# Substitutions in a minibinder against an Actinomycetes thioesterase domain-containing protein

The target is a thioesterase domain-containing protein from Actinomycetes.

Target sequence: MDSNAVADGGPEPTARWGRALPPHLVDRQLAVRMGIEIVSWDPDRMVGTMPVEGNQQPLGWLHGGANAVLAETLGSLAAGVHVASRGAVAGLELSCTHHRSVRRGVVTGVCTPLLLGDRVVTYQVSISDDRGRLTCTARLTCLVGKR

Starting binder sequence: DDNEKYMYALFLFKFSLAYPNGPKLKMAKKMRELYEVIKKYAKTDEQKKEVKELKKSLKAYEKAAKEAAKKQ

Here is the predicted structure of the unmutated complex.
Amino acid sequence: MDSNAVADGGPEPTARWGRALPPHLVDRQLAVRMGIEIVSWDPDRMVGTMPVEGNQQPLGWLHGGANAVLAETLGSLAAGVHVASRGAVAGLELSCTHHRSVRRGVVTGVCTPLLLGDRVVTYQVSISDDRGRLTCTARLTCLVGKR
Amino acid sequence: DDNEKYMYALFLFKFSLAYPNGPKLKMAKKMRELYEVIKKYAKTDEQKKEVKELKKSLKAYEKAAKEAAKKQ
């Protein structure tokens, strides 16, 4: 049995990231380094996962900043797909409230829009542990520019 | 710059192709919008060749999305 195959989990995330990016960029992506995987690709409900392993703070549970990266990743991708040809997307503000620590396993983030305006789009990201308990709530605001 | 617009739209388009949930009409519409951005900003011969391949992939996705919607 190949234990490294289990650590990678199925064909993704590097396989999916690798289909979208040149090989020399894939390993340099923060989301790839953190093991973030997009499991549902829908700009109205972007869903992704992130392992605790490799993302711990010194006392052994999931770093609060890792929640922020998961939220930013999901919201930025959702905004990019939603805006599509209309303009460019730039992140403006991200806030996180951390409700529960997570010691092991995988967290799941669900990103849904709060406001899809012409110049401003906002998203909420709810992050839960593998038992479905809410561990973090985040809000991402992006600006939509003509460029 | 124009190359950044090309690359980001291409990234989102290719990511959209990678997902196993199957083609959906709503996503197909977004992918066509992204394709138009990629096409608009393609400059080099290599980029223009990519655009031709993406058009084939987009048309296949759109056809599959229409067939999936009929089965609903």
């Amino acid at each position: 049995m190949d234990s490294n195959a289990v650590a990678d989990g199925g064909p993704e995330p590097t396989a999916r990231w690798g289909r979208a990016l040149p090989p020399h960029l894939v390993d340099r992506q923060l989301a790839v380094r953190m093991g973030i995987e997009i499991v549902s690709w829908d700009p109205d409900r972007m869903v992704g996962t992130m392992p605790v392993e490799g993302n711990q703070q010194p006392l052994g549970w999931l770093h609060g900043g890792a929640n922020a990266v998961l939220a930013e990743t999901l919201g930025s991708l959702a905004a990019g797909v939603h805006v599509a040809s209309r303009g460019a997307v730039a992140g403006l503000e991200l806030s996180c409230t951390h409700h529960r620590s997570v010691r092991r396993g995988v967290v799941t983030g669900v990103c849904t829009p709060l406001l899809l305006g012409d110049r401003v789009v906002t998203y909420q990201v709810s992050i839960s542990d593998d038992r479905g308990r809410l561990t973090c709530t985040a809000r991402l605001t992006c600006l939509v520019g003509k460029r | 710059d124009d190359n950044e617009k090309y690359m980001y739209a291409l990234f989102l388009f290719k990511f959209s192709l990678a997902y196993p949930n199957g083609p959906k009409l709503k996503m197909a519409k977004k992918m066509r919008e992204l394709y138009e951005v990629i096409k608009k900003y393609a400059k080099t011969d290599e980029q223009k060749k990519e655009v031709k391949e993406l058009k084939k992939s987009l048309k296949a996705y759109e056809k599959a999305a229409k067939e999936a919607a009929k089965k609903q």

All structures and effects described here are unverified predictions from a structural model, not measurements.

## Step 1: Asp1Gly/Lys14Glu/Lys30Arg

Relative to the reference (the best design so far, here the starting binder), Asp1Gly/Lys14Glu/Lys30Arg weakens the predicted association. Binder position 1 makes no lasting contact, and Glu14, like the lysine, rests on target Ala20. In the binder's second helix, Arg30 keeps the lysine's contacts with target Val81 and His82 but brings its positive charge near target Arg86. Repulsion is a plausible, though not isolated, cause.

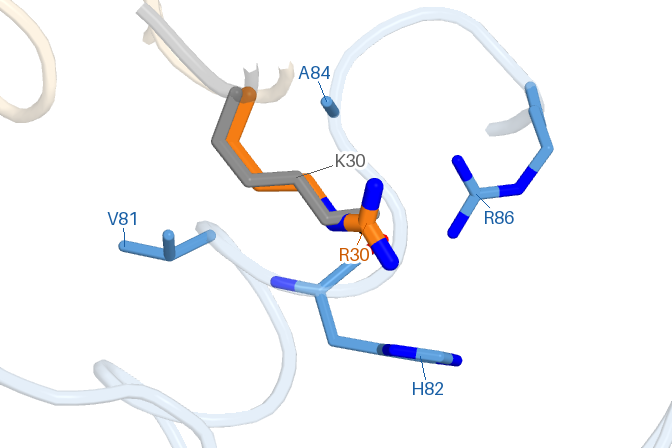
Lys30Arg beside target Val81, His82 and Arg86, with the old side chain gray, the new one orange and target residues blue. These views use one predicted model apiece and draw its polar contacts as dashes; some don't hold up in repeat predictions, and the text doesn't count them.

## Step 2: Phe15Asp

Phe15Asp is predicted to be strongly affinity-reducing. Phe15, in the binder's first helix, lies against target Trp17, Ala20, Ile38 and Trp41; with aspartate, the model finds no reliable binding arrangement. This greasy patch probably cannot repay the cost of stripping water from a carboxylate.

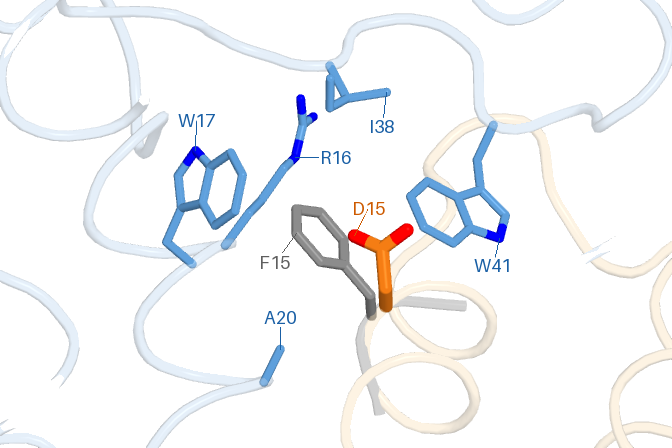
Phe15Asp, laid onto the earlier design's pose, near target Trp17, Ala20, Ile38 and Trp41.

## Step 3: Leu12Ser/Lys14Leu/Phe15Met

With Leu12Ser/Lys14Leu/Phe15Met, predicted binding comes out far weaker than for the reference, and the binder's placement is uncertain. All three positions contact the target in the reference, where binder Leu12 covers target Trp41 and Gly80. A small, polar serine could leave that surface exposed, but the three effects cannot be separated here.

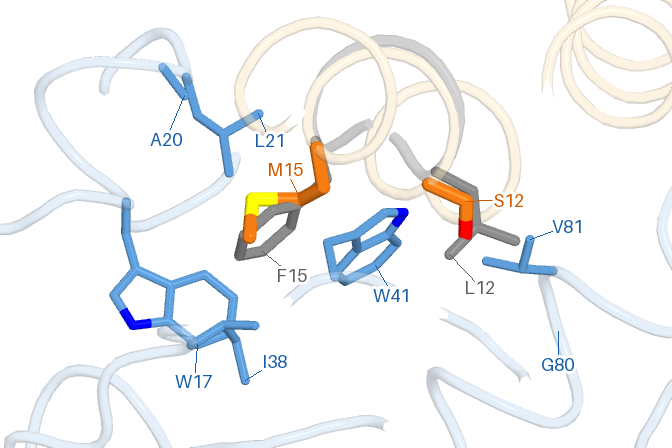
Phe15Met and Leu12Ser with target Trp17, Ala20, Trp41 and Gly80.

## Step 4: Phe11Gln/Met27Val/Glu33Phe

Relative to the reference, Phe11Gln/Met27Val/Glu33Phe greatly weakens the modelled association, leaving no trustworthy complex. In the reference, binder Phe11 nestles among target Trp17, Ala20, Leu21 and Leu77, Met27 reaches target Trp41, Pro43 and Val81, and Glu33 touches target Ala84. Polar glutamine and shorter valine may compromise two hydrophobic contacts at once.

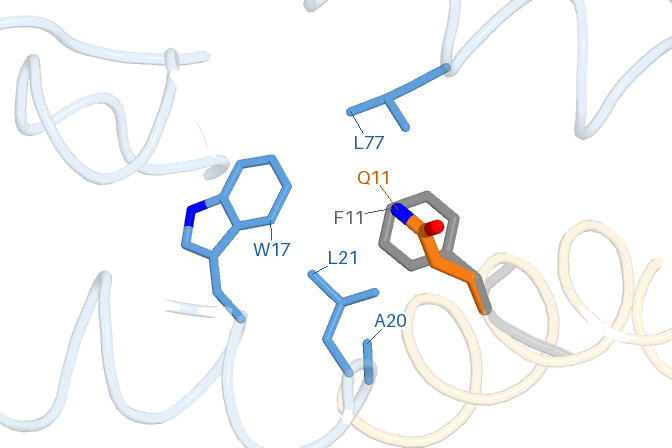
Phe11Gln, laid onto the earlier design's pose, near target Trp17, Ala20, Leu21 and Leu77.

## Step 5: Phe11Tyr/Asn21Gln/Lys26Ala/Lys30Arg

Phe11Tyr/Asn21Gln/Lys26Ala/Lys30Arg is computed to be strongly affinity-reducing, and the binder cannot be placed reliably. Tyrosine adds a hydroxyl at the nonpolar site of binder Phe11, and alanine cannot form binder Lys26's salt bridge to target Asp44. Either could contribute, as could the returning Arg30; the replaced Asn21 only grazes the target.

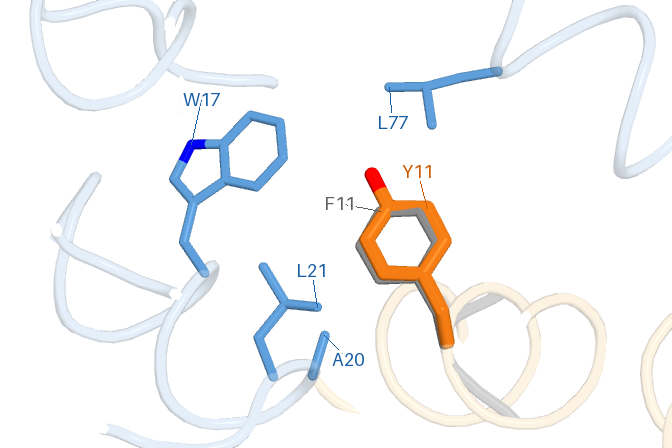
Phe11Tyr, laid onto the earlier design's pose, near target Trp17, Ala20, Leu21 and Leu77.

## Step 6: Phe11Pro/Pro20Asp/Lys26Asn/Val37Asn

With Phe11Pro/Pro20Asp/Lys26Asn/Val37Asn, predicted binding comes out far weaker. Binder Pro11 merely brushes target Ala20, and proline, lacking a backbone NH, may also distort the helix. Binder Leu12, Phe15 and Tyr19 all lose contacts, and the salt bridge from position 26 disappears. Binder Asp20 stays clear of the target, while Asn37's new hydrogen bond to the target Ala84 backbone evidently does not compensate.

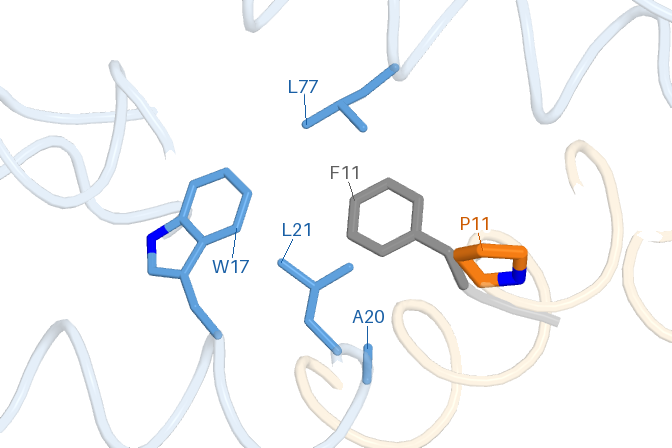
Phe11Pro beside target Trp17, Ala20, Leu21 and Leu77.

## Step 7: Phe15Met

Relative to the reference, Phe15Met strengthens the predicted association and is carried forward. Binder Met15 retains target Trp17, Ala20 and Trp41 but gives up Ile38. The contacts alone do not explain the gain; a flexible nonpolar chain may fit between the tryptophans more comfortably than a rigid ring. In hindsight, step 3 probably suffered from its other substitutions.

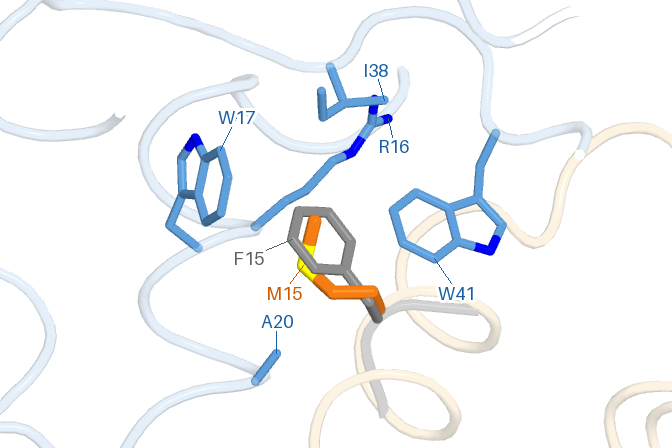
Phe15Met among target Trp17, Ala20, Ile38 and Trp41.

## Step 8: Phe11Leu/Ser16Asp/Tyr19Met/Glu33Tyr

Phe11Leu/Ser16Asp/Tyr19Met/Glu33Tyr is expected to be strongly affinity-reducing, with no dependable binding mode. In the reference, binder Ser16 hydrogen-bonds to target Trp41, while Tyr19 lies across target Arg16, Ile38, Val39 and Trp41 and hydrogen-bonds to the Ile38 backbone. Removing two aromatic rings from the first helix while adding a charge beside target Trp41 is probably too disruptive.

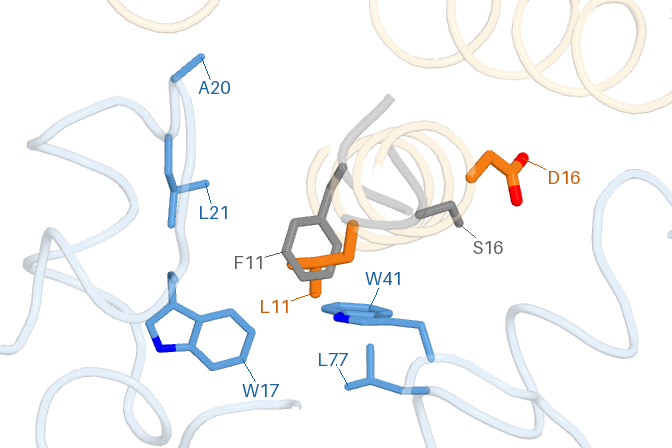
Phe11Leu and Ser16Asp with target Trp17, Leu21, Trp41 and Leu77.

## Step 9: Ala18Lys/Asn21Tyr/Leu34Phe/Val37Arg

With Ala18Lys/Asn21Tyr/Leu34Phe/Val37Arg, modelled binding comes out far weaker. Binder Tyr21, Phe34 and Arg37 all gain contacts, the last through hydrogen bonds to the backbone of target Ala84 and Gly87. However, the binder shifts, and its Tyr19 leaves target Ile38. Binder Lys18 also loses alanine's contact with target Arg16, perhaps through charge repulsion. Extra contacts need not mean a better fit.

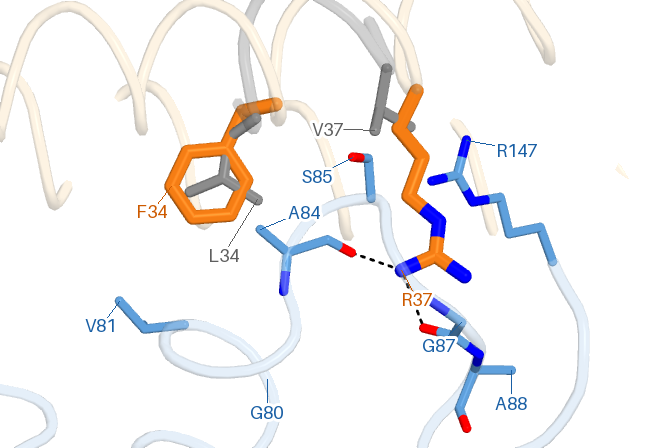
Val37Arg and Leu34Phe near target Val81, Ala84, Ser85 and Gly87.

## Step 10: Lys30Tyr/Glu33His/Val37Leu/Tyr41Gln

Relative to the reference, Lys30Tyr/Glu33His/Val37Leu/Tyr41Gln greatly weakens the predicted association. Binder Tyr30 reaches target Trp41, Gly80 and Ala84 but abandons the His82 backbone hydrogen bond. Binder His33 picks up target Ser85 as Leu37 loses it, and Gln41 makes no lasting contact. The binder moves and sheds first-helix contacts, suggesting that changes in one helix can unseat the other.

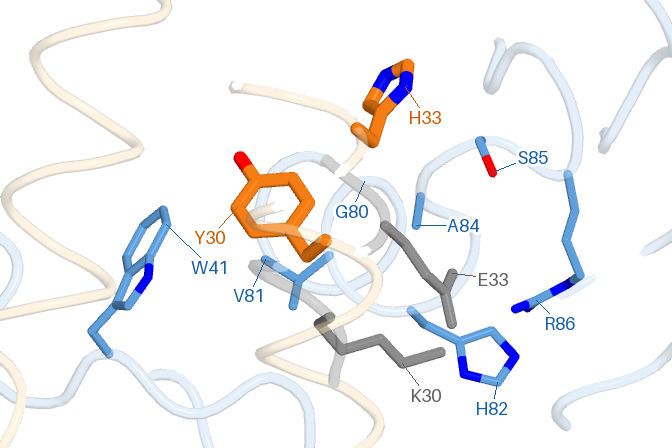
Lys30Tyr and Glu33His near target Trp41, Val81, His82, Ala84 and Ser85.

## Step 11: Phe11Leu/Tyr19Val/Glu33Thr/Tyr41Lys

Phe11Leu/Tyr19Val/Glu33Thr/Tyr41Lys is predicted to be strongly affinity-reducing. Binder Leu11 keeps target Ala20 and Leu21 but no longer reaches Trp17 or Leu77. Binder Val19 stays on the target strand from Ile38 to Trp41, yet loses Arg16 and the backbone hydrogen bond. These losses likely outweigh gains elsewhere, including binder Thr33 touching target Ser85.

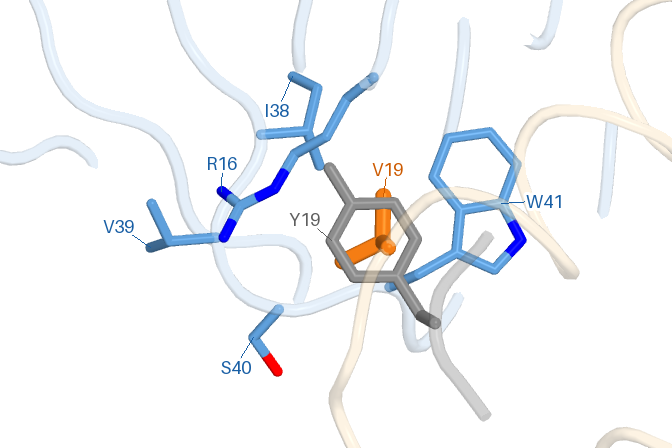
Tyr19Val with target Arg16, Ile38, Val39 and Trp41.

## Step 12: Met7Asn

With Met7Asn, predicted binding comes out about equal to the reference, which stays unchanged. Binder Met7 only skims target Pro22, and asparagine makes no persistent contact, so this first-helix position appears peripheral.

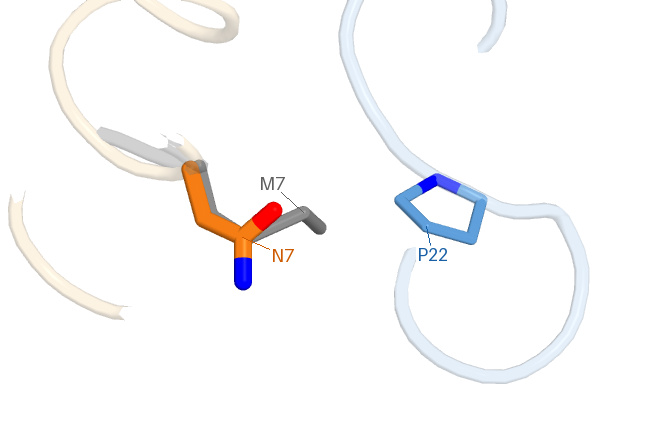
Met7Asn near target Pro22.

## Step 13: Met15Leu/Tyr19Trp/Lys24Arg

Relative to the reference, Met15Leu/Tyr19Trp/Lys24Arg greatly weakens the computed association. Binder Leu15 keeps methionine's partners, Trp19 preserves the hydrogen bond to target Ile38, and Arg24 loses only a glancing contact. Binder Leu12 does come off target Trp41, and Lys5 off target Arg147, but the contacts do not readily explain so large a drop.

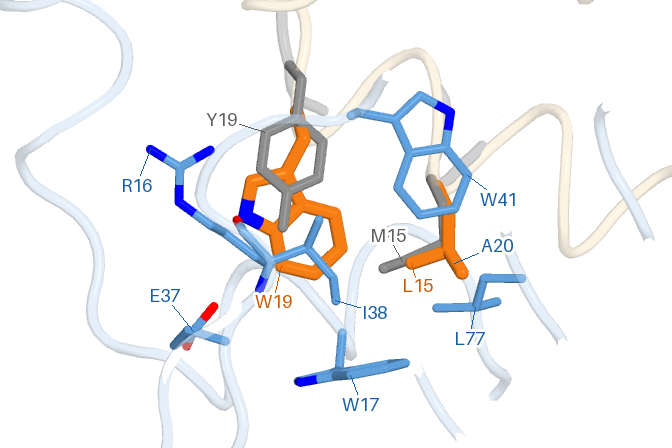
Tyr19Trp and Met15Leu near target Arg16, Trp17, Ile38 and Trp41.

## Step 14: Lys5Gln/Met7Asn/Ala18Glu/Asn21Lys

Lys5Gln/Met7Asn/Ala18Glu/Asn21Lys is predicted to be affinity-enhancing, and all four substitutions enter the reference. Binder Gln5 replaces a positive charge beside target Arg147 with a hydrogen bond. Binder Glu18 keeps its hold on target Arg16 and adds a salt bridge to Arg19, while loop residue Lys21 settles against target Asp8. Better charge matching is a reasonable explanation, though no single substitution can be credited; Met7Asn alone was neutral.

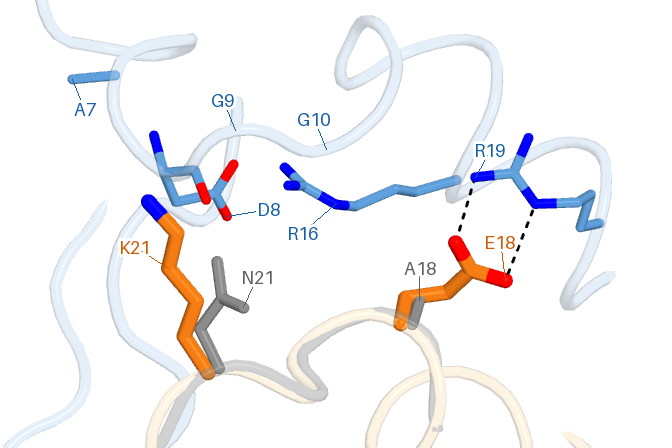
Ala18Glu and Asn21Lys with target Asp8, Arg16 and Arg19.

## Step 15: Phe11Tyr/Glu18Gln/Lys21Arg

With Phe11Tyr/Glu18Gln/Lys21Arg, modelled binding comes out weaker. Neutral Gln18 on the binder loses the salt bridge to target Arg19, Arg21 leaves target Asp8, and Tyr11 loses target Ala20 as the binder shifts. The result is consistent with a useful negative charge at position 18, although the other changes may matter too.

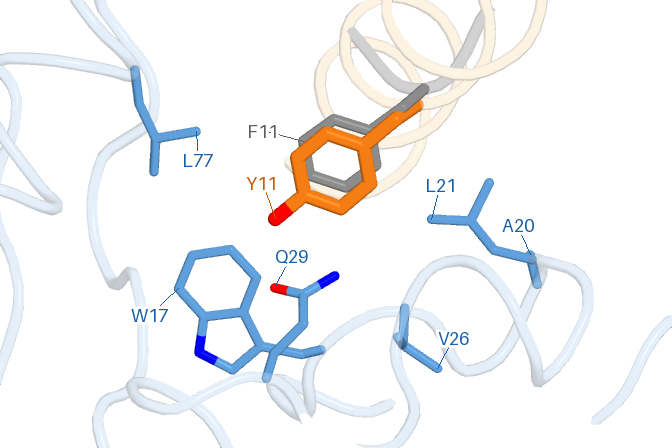
Phe11Tyr beside target Trp17, Ala20, Leu21 and Leu77.

## Step 16: Tyr8Leu/Lys24His/Lys30Leu/Leu34Val

Relative to the reference, Tyr8Leu/Lys24His/Lys30Leu/Leu34Val greatly weakens the predicted association. Binder Leu30 still touches target Val81 but cannot supply lysine's hydrogen bond to the His82 backbone. Binder Val34 keeps target Ala84, and positions 8 and 24 lose only faint contacts. The missing bond may contribute to a shift that costs binder Gln5, Glu18 and Tyr19 some packing on target arginines.

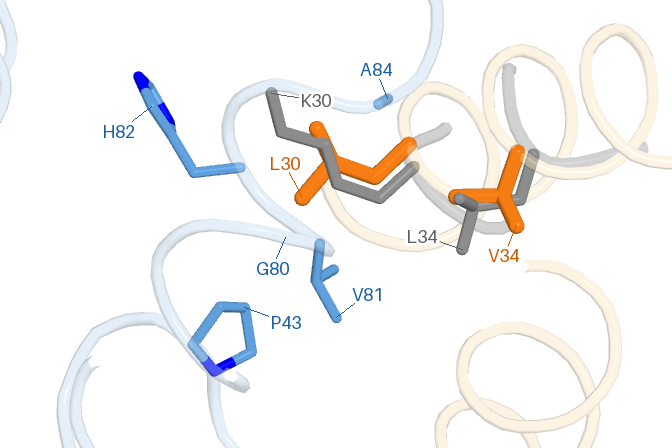
Lys30Leu and Leu34Val near target Val81, His82 and Ala84.

## Step 17: Pro20Asn/Lys26Tyr/Ile38Ala

Pro20Asn/Lys26Tyr/Ile38Ala is computed to be affinity-enhancing and becomes the reference. In the binder's loop, Asn20 hydrogen-bonds to the backbone of target Trp41, where proline made no lasting contact. Binder Tyr26 exchanges the salt bridge to target Asp44 for a hydrogen bond to Asp42, and Glu18 gains a salt bridge to target Arg16. Binder position 38 remains off the interface. The new polar contacts plausibly help, but their shares are unknown.

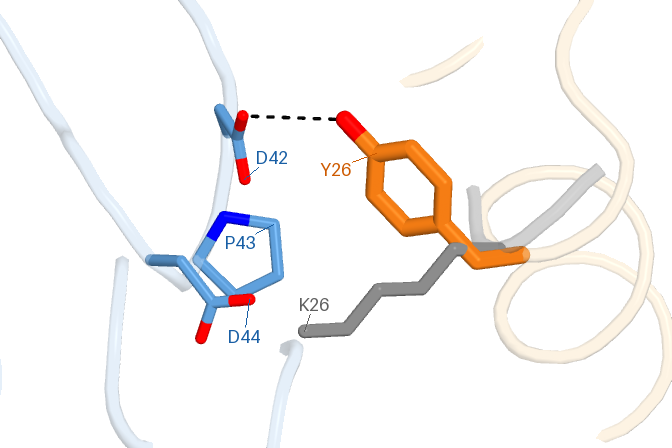
Lys26Tyr beside target Asp42, Pro43 and Asp44.

## Step 18: Tyr8Leu/Met15Trp/Tyr19Trp

With Tyr8Leu/Met15Trp/Tyr19Trp, predicted binding comes out far weaker. Both new binder tryptophans touch more target residues than their predecessors, while Leu8 touches none steadily. Yet the hydrogen bonds from binder position 19 to target Ile38 and from Asn20 to target Trp41 both vanish. Two bulky rings on neighboring helical turns may crowd the site and spoil that geometry.

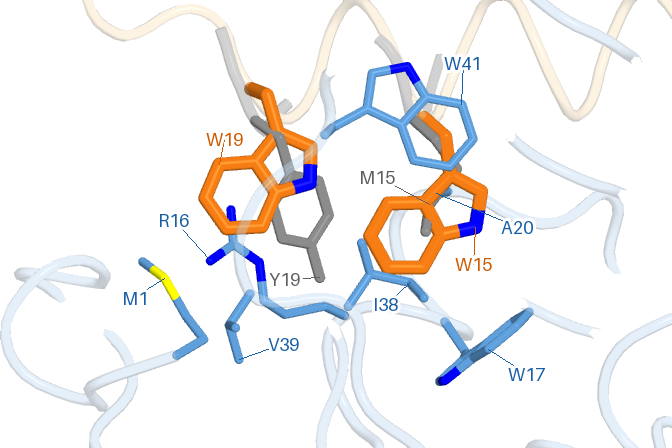
Tyr19Trp and Met15Trp among target Arg16, Trp17, Ile38 and Trp41.

## Step 19: Phe11Arg/Met15Phe/Ser16Thr

Relative to the reference, Phe11Arg/Met15Phe/Ser16Thr greatly weakens the modelled association. Binder Arg11 retains only target Leu21, and its charge seems ill suited to that nonpolar site. Binder Phe15 trades target Ile38 for Trp17 and Leu21, and Thr16 keeps the hydrogen bond to target Trp41. The binder shifts, its Leu12 leaves target Trp41, and its Tyr19 loses the backbone hydrogen bond.

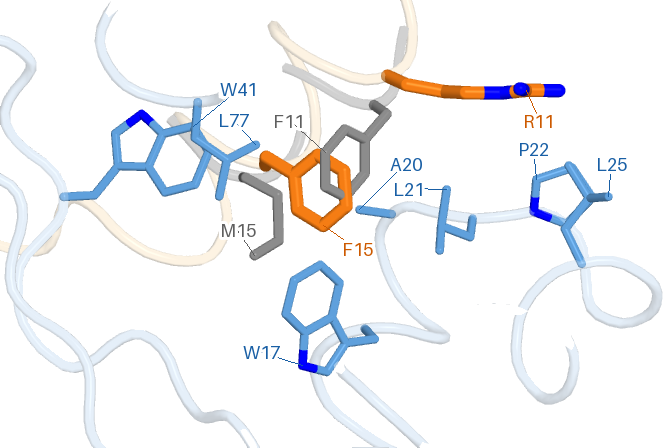
Met15Phe and Phe11Arg near target Trp17, Leu21, Trp41 and Leu77.

## The resulting design

The best design overall comes from step 17 and carries Lys5Gln/Met7Asn/Phe15Met/Ala18Glu/Pro20Asn/Asn21Lys/Lys26Tyr/Ile38Ala. Its interface is modelled with confidence, and its predicted binding is far stronger than that of the starting binder.

Final binder sequence: DDNEQYNYALFLFKMSLEYNKGPKLYMAKKMRELYEVAKKYAKTDEQKKEVKELKKSLKAYEKAAKEAAKKQ

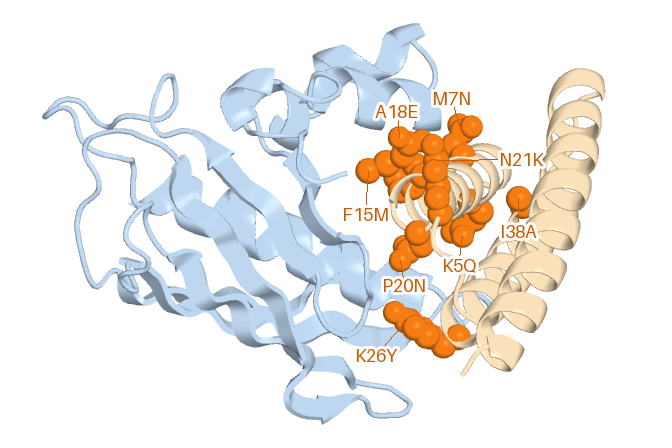
The final complex, with the target pale blue, the binder pale orange and side chains that differ from the start as orange spheres.

## What this target wants from a binder

The predictions favor a hydrophobic core on the binder's first helix: Phe11 against target Trp17, Ala20, Leu21 and Leu77, Leu12 over target Trp41 and Gly80, and flexible Met15 beside target Ala20, Ile38 and Trp41. Binder Tyr19 adds both a broad ring and a hydrogen bond to the target Ile38 backbone. Every variant replacing Phe11 or Tyr19 fares worse, although each also carries other substitutions.

Around this core, the predictions favor well-placed polar groups. Binder Ser16 and Asn20 hydrogen-bond to target Trp41, acidic Glu18 pairs with target Arg16 and Arg19, and Tyr26 bonds to target Asp42. Along the second helix, binder Lys30 holds the target His82 backbone, while Glu33, Leu34 and Val37 cover target Ala84 and Ser85.

The predictions disfavor charge in the hydrophobic core, most clearly aspartate at binder position 15. More tentatively, they argue against proline at 11, tryptophan at 15 or 19, positive charges close to the target's arginines, and bulk that adds contacts while breaking hydrogen bonds to the target's backbone.